Researcher: A lysine on one of the target's helices sits surrounded by the binder's loops. The target is a DUF2767 family protein from Enterobacterales, and the binder is a nanobody.

Target sequence: MTRPGYGCILGGNCTEATMVDQGSDPIYDEACRIVGQSCLMLAQNGDEISRAQVAYQLKRIHWQIMEKTGESNLAIKLAIEQLEDGLEE

Starting nanobody: QVQLVESGGGLVQAGGSLRLSCAASGSTISRYYMGWYRQAPGKQRELVAVIMSADFTQYADSVEGRSTISSDNAKNTVYLQLSSLKPEDTAVYYCNADGRPNYYDPREDRYWGQGTQVTVSS

Co-folded model of the target and the binder:
């Protein structure tokens, strides 16, 4: 996800020969999928859907994965950070 | 790129307490999810505690209620307070820095300290 192709292209040359298919970034795509799942789970439980609530849920999931596998999950971390980007603390 | 140095370990009697410190240099701890792991002889290293933000800490069941992870950004240091220590807590304790990715550079970025020995006698 370092400098997504369409991201640079959107900033400079996206309007030309760069109308590519959805140029896949597997880490970012997985982060988006995980966020979507978390939103649906919150909705099913009758909870408010917010940046903070989704991020909190993802932090809990991240802990569970680390505890069971010993491995950090990059897509979940990216999702958490994207949700919390711009929060002042 | 970040260096982690643990301290505060030692020999303590069961029921006692210790405060472990992890001093970081080369980068600020706020750029990382900070954690503590431990490894007893002949066992796999296990996660003990993590602090992902001031409002999010988690603990392994084995130390829940007996440990507190905290950070001091001004000193660039993370702490693990252990109390009501048991012989089963005997292990080498390692500090870990697990990088916070961002959209433009989502690389994995994990660092480990050299460890500090905790020995709990009965």
């Amino acid at each position: 996800m370092t400098r997504p192709g369409y991201g640079c292209i959107l900033g400079g040359n996206c309007t030309e020969a760069t109308m590519v298919d959805q140029g896949s970034d597997p880490i970012y795509d997985e982060a988006c999928r995980i966020v979507g799942q978390s939103c649906l789970m919150l909705a099913q439980n009758g909870d408010e859907i917010s940046r903070a609530q989704v991020a909190y849920q993802l932090k809990r999931i991240h802990w569970q994965i680390m505890e069971k596998t010993g491995e950090s999950n990059l897509a979940i971390k990216l999702a958490i950070e994207q949700l919390e980007d711009g929060l002042e603390e | 790129q970040v260096q982690l140095v643990e301290s505060g370990g030692g020999l303590v009697q069961a029921g006692g307490s210790l405060r472990l410190s992890c001093a970081a240099s080369g980068s600020t701890i706020s750029r990382y999810y900070m954690g503590w792991y431990r490894q007893a002889p002949g066992k796999q290293r296990e996660l003990v505690a993590v602090i992902m933000s001031a409002d999010f800490t988690q603990y392994a069941d084995s130390v829940e209620g007996r440990s507190t992870i905290s950070s001091d950004n001004a000193k660039n240091t993370v702490y693990l307070q252990l109390s009501s220590l048991k012989p089963e807590d005997t292990a080498v304790y390692y500090c870990n820095a697990d990088g916070r990715p961002n959209y433009y550079d989502p690389r994995e970025d994990r660092y480990w300290g050299q460890g500090t020995q905790v020995t709990v006698s009965s």

Modeller: That is target Lys77, numbering sequentially along each chain rather than by an antibody scheme. CDR1 and CDR3 meet it, while CDR2 and the framework cover the area around target Trp63. Every structure here, and every gain, loss or tie, is a computational estimate rather than a measurement. Each trial is compared with the parent, the best design so far.

Researcher: Does Pro106 to Tyr in CDR3 give stronger binding than the parent's?

Modeller: No, predicted binding weakens. The proline only grazes target Leu74. With the bulkier tyrosine, the nanobody docks differently, placing that ring against target Met41, Gln57 and Arg60.

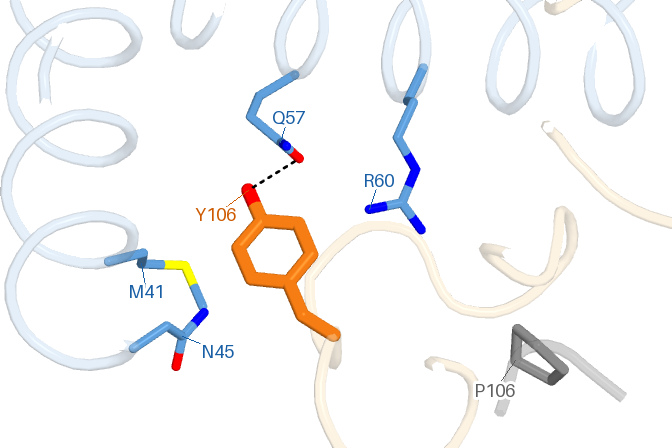
Pro106 to Tyr near target Met41, Asn45, Gln57 and Arg60, with the parent overlaid on the new pose, the old side chain gray, the new one orange and target residues blue. Throughout, dashed lines are the polar contacts of just the one model drawn; only those that persist from model to model count as bonds in the text.

Researcher: Would Met52 to His in CDR2 make it bind less well?

Modeller: Yes, less well in the prediction. Methionine lies against target Lys59 and His62, whereas histidine meets Trp63 in another pose. A flexible, nonpolar chain may fit the original spot better than a polar ring.

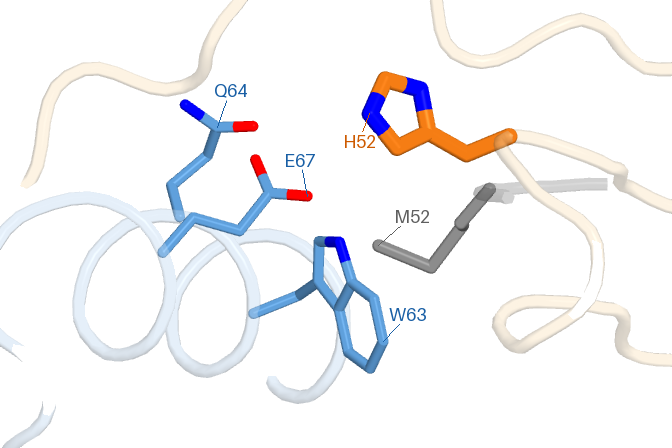
Met52 to His near target Trp63, Gln64 and Glu67, with the parent overlaid on the new pose.

Researcher: If the parent acquires Tyr33 to Ile in CDR1, which way does binding move?

Modeller: Sharply downward, as modelled. Tyrosine rests against target His62, Lys77 and Glu81 and hydrogen-bonds to Glu81. Isoleucine has neither ring nor hydroxyl, and ends up on target Tyr56 and Arg60 as the binder repositions.

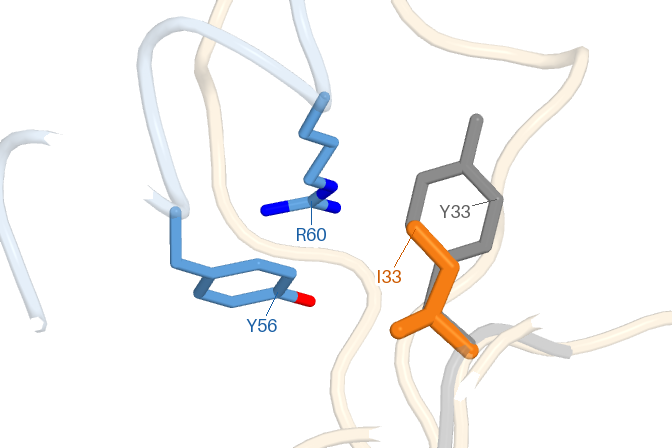
Tyr33 to Ile near target Tyr56 and Arg60, with the parent overlaid on the new pose.

Researcher: Say whether Phe56 to His in CDR2 hurts or helps.

Modeller: It hurts predicted binding. Phenylalanine nestles against target Tyr56, Lys59 and Arg60; histidine finds no lasting contact, and the pose changes. An aromatic neighbor and the hydrocarbon stems of basic residues probably suit the greasier ring.

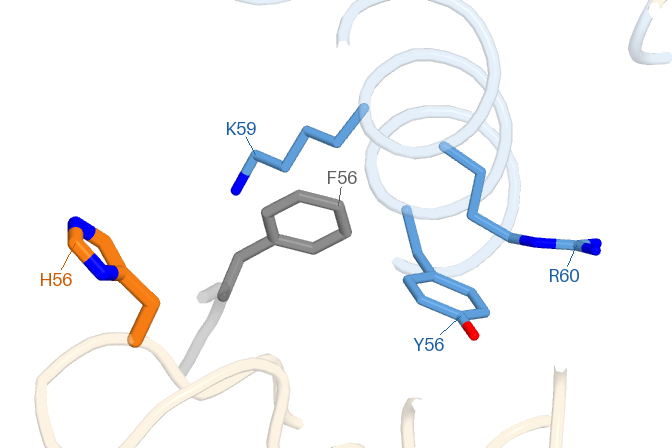
Phe56 to His with target Tyr56, Lys59 and Arg60.

Researcher: So if I introduce Gly99 to Tyr in CDR3, does binding go down?

Modeller: Yes, it is predicted to drop steeply. Glycine makes a backbone hydrogen bond to target Lys77. The variant cannot be placed reliably, so crowding by the large ring is only a plausible explanation.

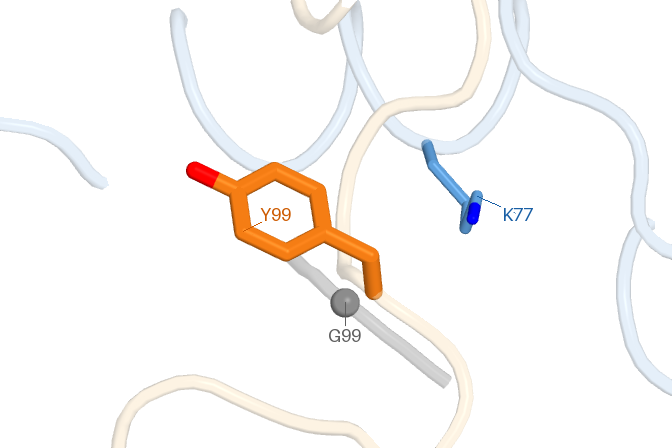
Gly99 to Tyr near target Lys77, with the variant overlaid on the parent's pose.

Researcher: Does Tyr33 to Arg strengthen binding?

Modeller: No, computed binding is far weaker. Arginine could in principle pair with target Glu81, but no dependable pose emerges. It gives up the aromatic packing and may bring positive charge too near target Lys77.

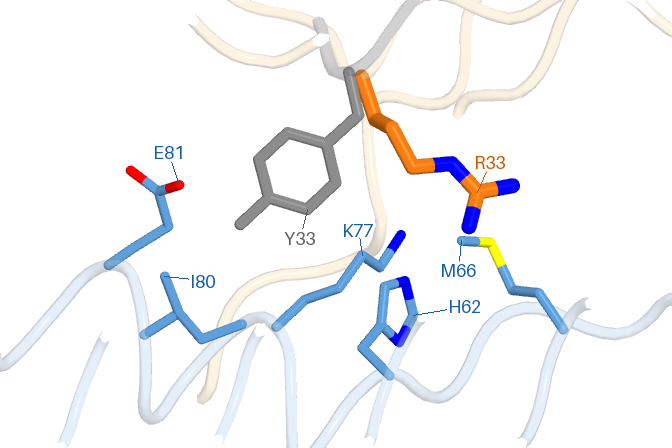
Tyr33 to Arg near target His62, Lys77 and Glu81, with the variant overlaid on the parent's pose.

Researcher: Would Glu108 to Asn in CDR3 leave it binding less well?

Modeller: No, it is expected to bind better, and becomes the parent. Glutamate touches target Leu74 and forms a salt bridge with Lys77. Asparagine keeps the Leu74 contact and hydrogen-bonds to both Lys77 and the backbone of target Ser72. Since binder Asp98 already pairs with that lysine, a neutral amide may serve better than another charge.

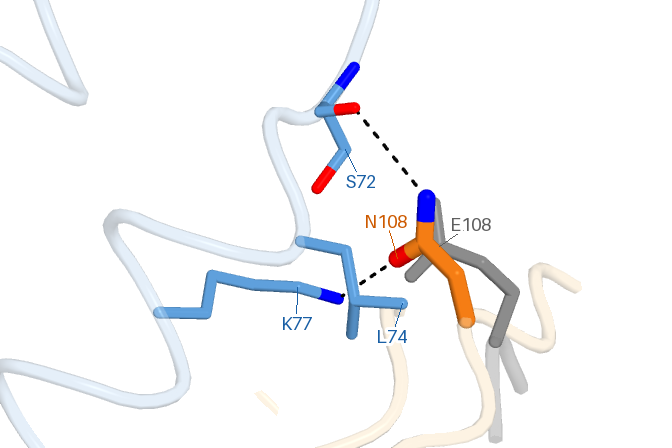
Glu108 to Asn with target Ser72, Leu74 and Lys77.

Researcher: Suppose this new parent acquires Pro106 to Tyr. Where does binding go?

Modeller: Far downward, by the prediction. Proline brushes target Ile27, Leu74 and Leu78. Tyrosine does not build on those contacts, landing instead on target Gln37, Met41 and Ile61 in a different arrangement.

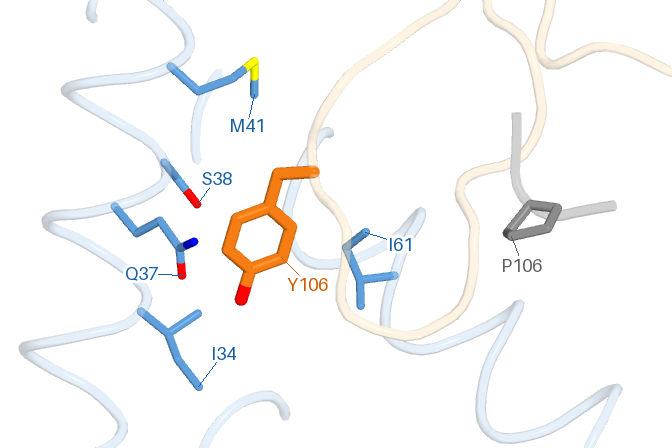
Pro106 to Tyr near target Gln37, Met41 and Ile61, with the parent overlaid on the new pose.

Researcher: Does Asn102 to Asp in CDR3 hurt or help?

Modeller: It hurts modelled binding badly. Asparagine only skims target Leu78, and aspartate has no stable partner in the altered pose. The added charge may matter, but so slight a contact does not explain the loss.

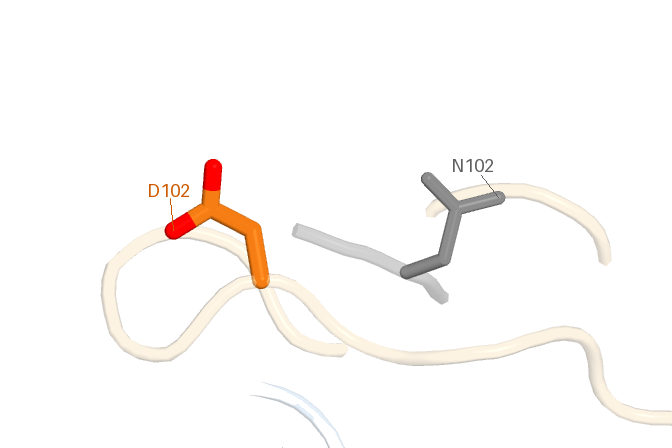
Asn102 to Asp, with the parent overlaid on the new pose and no target residue close enough to draw.

Researcher: If I change Pro101 to Lys in CDR3, does binding fall?

Modeller: Yes, predicted binding falls. Proline sits against target Leu74, Lys77 and Leu78; lysine trades these for Glu81. Binder Tyr33 also loses its packing on target Glu81, and binder Tyr103 comes off target Tyr28 and Gln82. Proline's compact ring probably both suits the leucines and shapes the loop.

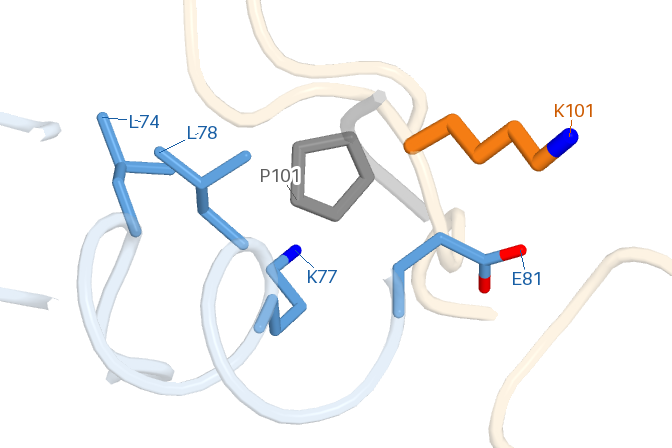
Pro101 to Lys with target Leu74, Lys77, Leu78 and Glu81.

Researcher: Does Tyr33 to Leu bring stronger binding?

Modeller: No, predicted binding weakens greatly, with no trustworthy pose. Leucine cannot reproduce the hydrogen bond to target Glu81. Taken with isoleucine and arginine, this suggests a need for tyrosine's ring, its hydroxyl or both.

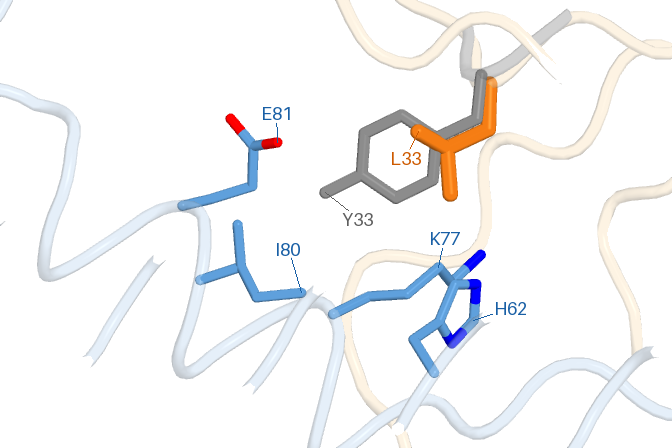
Tyr33 to Leu near target His62, Lys77 and Glu81, with the variant overlaid on the parent's pose.

Researcher: Would the CDR3 variant Arg107 to Tyr bind less well?

Modeller: Yes, according to the model. Arginine scarcely reaches target Leu74. In a different pose, tyrosine lies against target Asn45 and Gln57 and hydrogen-bonds to Asp47. The contacts leave the preference for arginine unexplained.

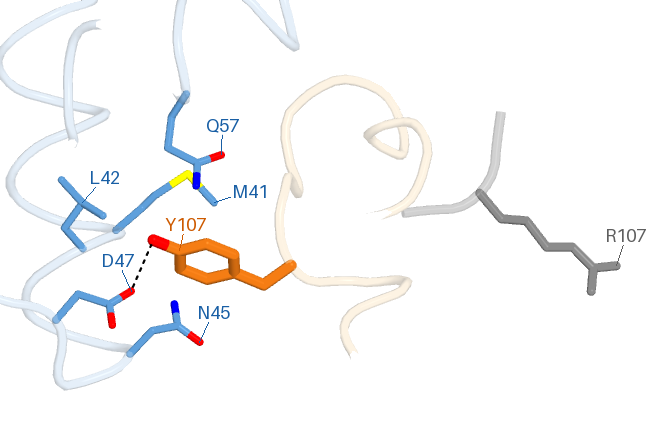
Arg107 to Tyr near target Asn45, Asp47 and Gln57, with the parent overlaid on the new pose.

Researcher: With Asp98 to Thr in CDR3, which way would binding move?

Modeller: A long way down, the prediction says. Aspartate hydrogen-bonds to target Ser72 and lies against Lys77, forming a salt bridge. Neutral, branched threonine cannot supply that charge pairing, which may be why no convincing pose appears.

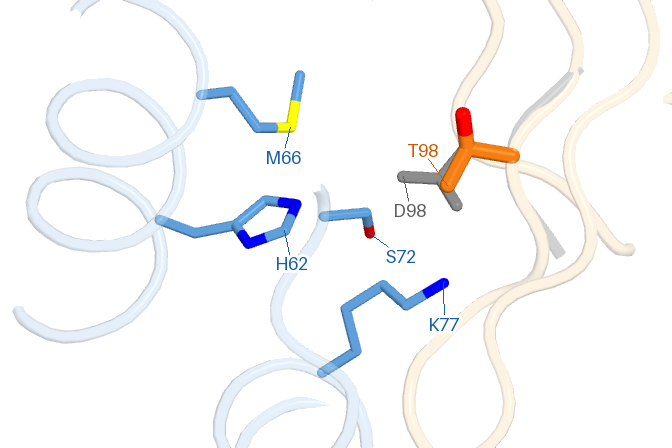
Asp98 to Thr near target Ser72 and Lys77, with the variant overlaid on the parent's pose.

Researcher: Tell me whether Arg100 to Asp in CDR3 helps or hurts.

Modeller: It severely hurts computed binding. Arginine rests on target Glu81 in a salt bridge. Reversing the charge likely turns attraction into repulsion, and the binder moves, leaving aspartate against target Gln64.

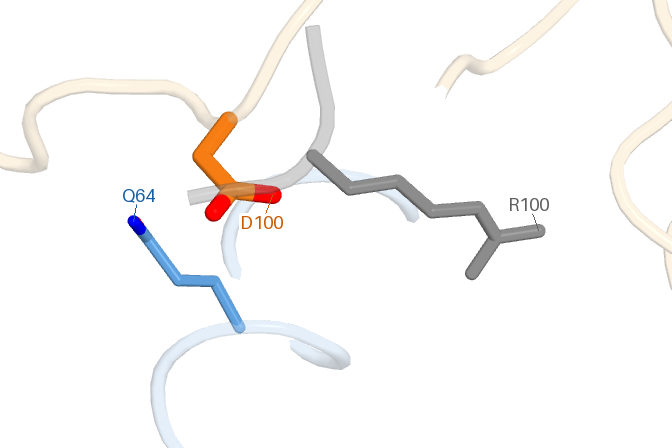
Arg100 to Asp near target Gln64, with the parent overlaid on the new pose.

Researcher: So if I introduce Asp55 to Gly in CDR2, does binding go down?

Modeller: No, predicted binding goes up, and the substitution joins Asn108 in the parent. Neither residue holds a target contact, but nearby binder Ser53 gains a backbone hydrogen bond to target Lys59 and a hydrogen bond to Glu84. Meanwhile, binder Tyr33 loses packing on target His62 and Glu81, and binder Asn108 loses its bond to the target Ser72 backbone. Glycine's flexibility, or removal of the charge, may let the loop settle better.

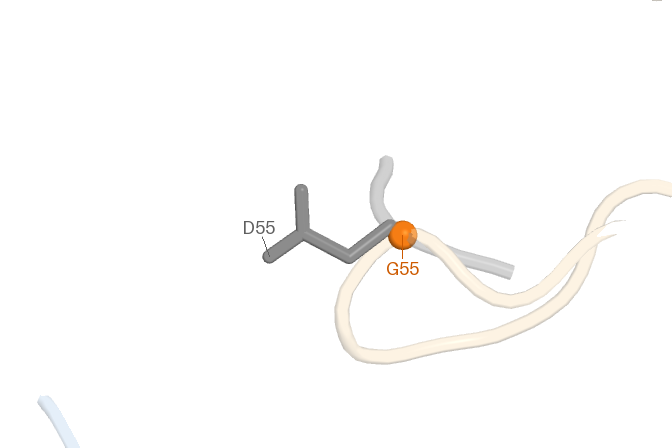
Asp55 to Gly, with no target residue close enough to draw.

Researcher: Does Pro106 to Tyr strengthen binding in this parent?

Modeller: Yes, stronger binding is predicted, and the substitution is kept. Proline just brushes target Leu74. Tyrosine packs against target Asp25, Ile27, Leu74 and Leu78 and hydrogen-bonds to Asp25, plausibly matching a greasy patch with a polar rim. The parent in which it last fared badly differs only at position 55, so the benefit appears to depend on Gly55, although the contacts do not show how.

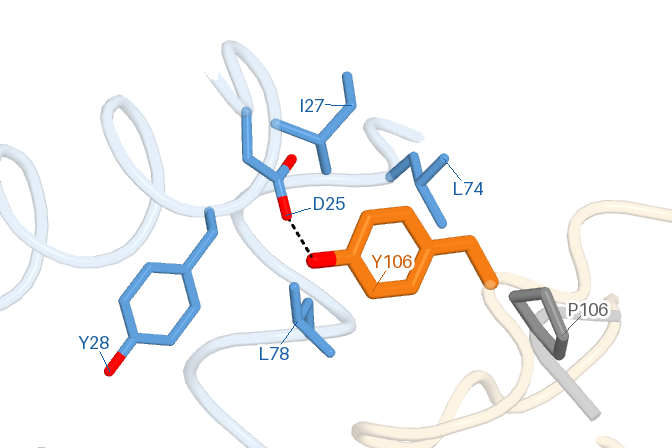
Pro106 to Tyr with target Asp25, Ile27, Tyr28, Leu74 and Leu78.

Researcher: Would Ala54 to Asn in CDR2 make it bind less well?

Modeller: Yes, far less well, as computed. Alanine lightly touches target Lys59 and Glu84; asparagine only grazes Trp63 in a changed pose. The larger, polar side chain may disturb the loop beside binder Ser53.

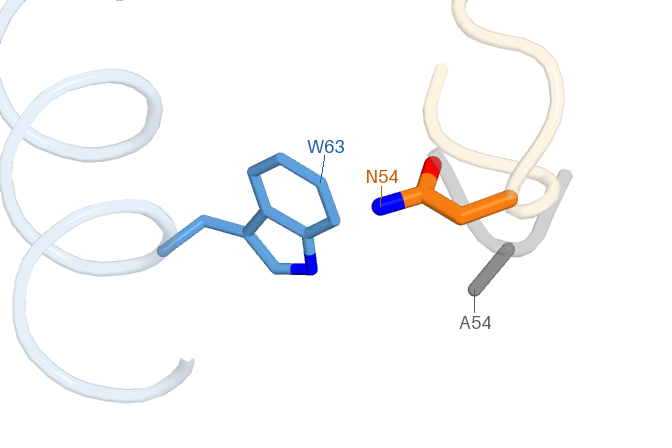
Ala54 to Asn near target Trp63, with the parent overlaid on the new pose.

Researcher: If the parent acquires Tyr59 to Asn in CDR2, which way does binding move?

Modeller: Probably nowhere: predicted binding is about the same, so the parent stays. Either residue makes only glancing contact with target Trp63. Binder Gln58 gains a hydrogen bond to target Arg60, without evident net benefit.

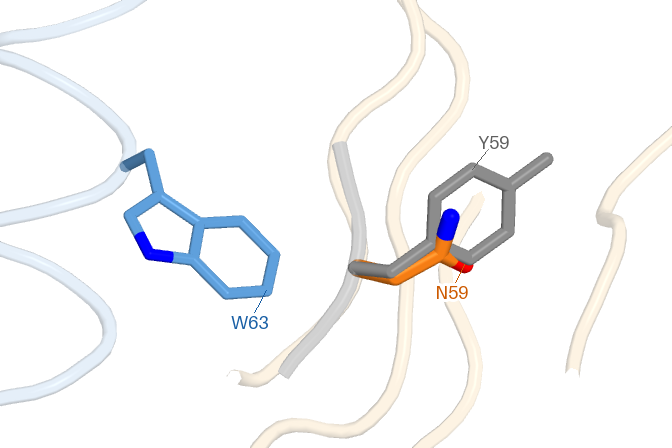
Tyr59 to Asn with target Trp63.

Researcher: Which design is best overall?

Modeller: The one carrying Asp55 to Gly, Pro106 to Tyr and Glu108 to Asn. It is predicted to bind far better than the start, and its interface is modelled with confidence.

Final nanobody: QVQLVESGGGLVQAGGSLRLSCAASGSTISRYYMGWYRQAPGKQRELVAVIMSAGFTQYADSVEGRSTISSDNAKNTVYLQLSSLKPEDTAVYYCNADGRPNYYDYRNDRYWGQGTQVTVSS

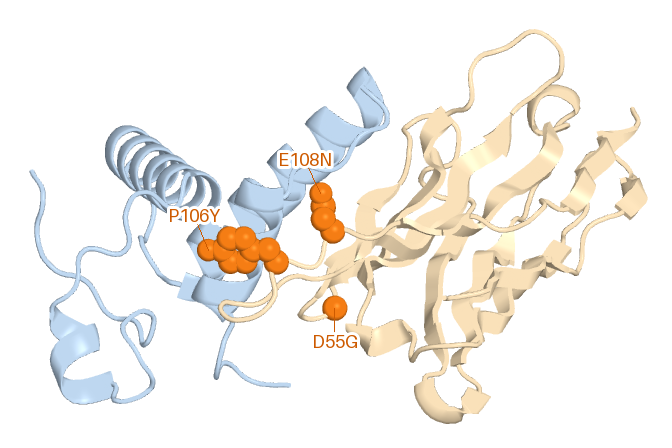
The final complex, with the target pale blue, the binder pale orange and the substituted Gly55, Tyr106 and Asn108 as orange spheres.

Researcher: What does this target want from a binder?

Modeller: Around target Lys77, the predictions favor an acidic Asp98, a neutral amide at 108 and glycine at 99. Target Glu81 is best met by positively charged Arg100 and the ring and hydroxyl of Tyr33. Target Leu74 and Leu78 suit compact Pro101 and, with Gly55 present, aromatic Tyr106, which also reaches target Asp25.

In CDR2, they favor nonpolar Met52 and Phe56 against target Lys59, with small residues at 54 and 55 beside the hydrogen-bonding Ser53. Binder Leu47, Val50 and Gln58 cover target Trp63, though no trial tests them.

They argue against replacing binder Tyr33 with aliphatic or basic residues, breaking the charge pairs at 98 and 100, adding bulk at 54 or 99, or putting histidine at 52 or 56. Nor is a marginal contact safe to change: binder Tyr59 tolerates asparagine, but the substitutions at Asn102 and Arg107 both lower predicted binding.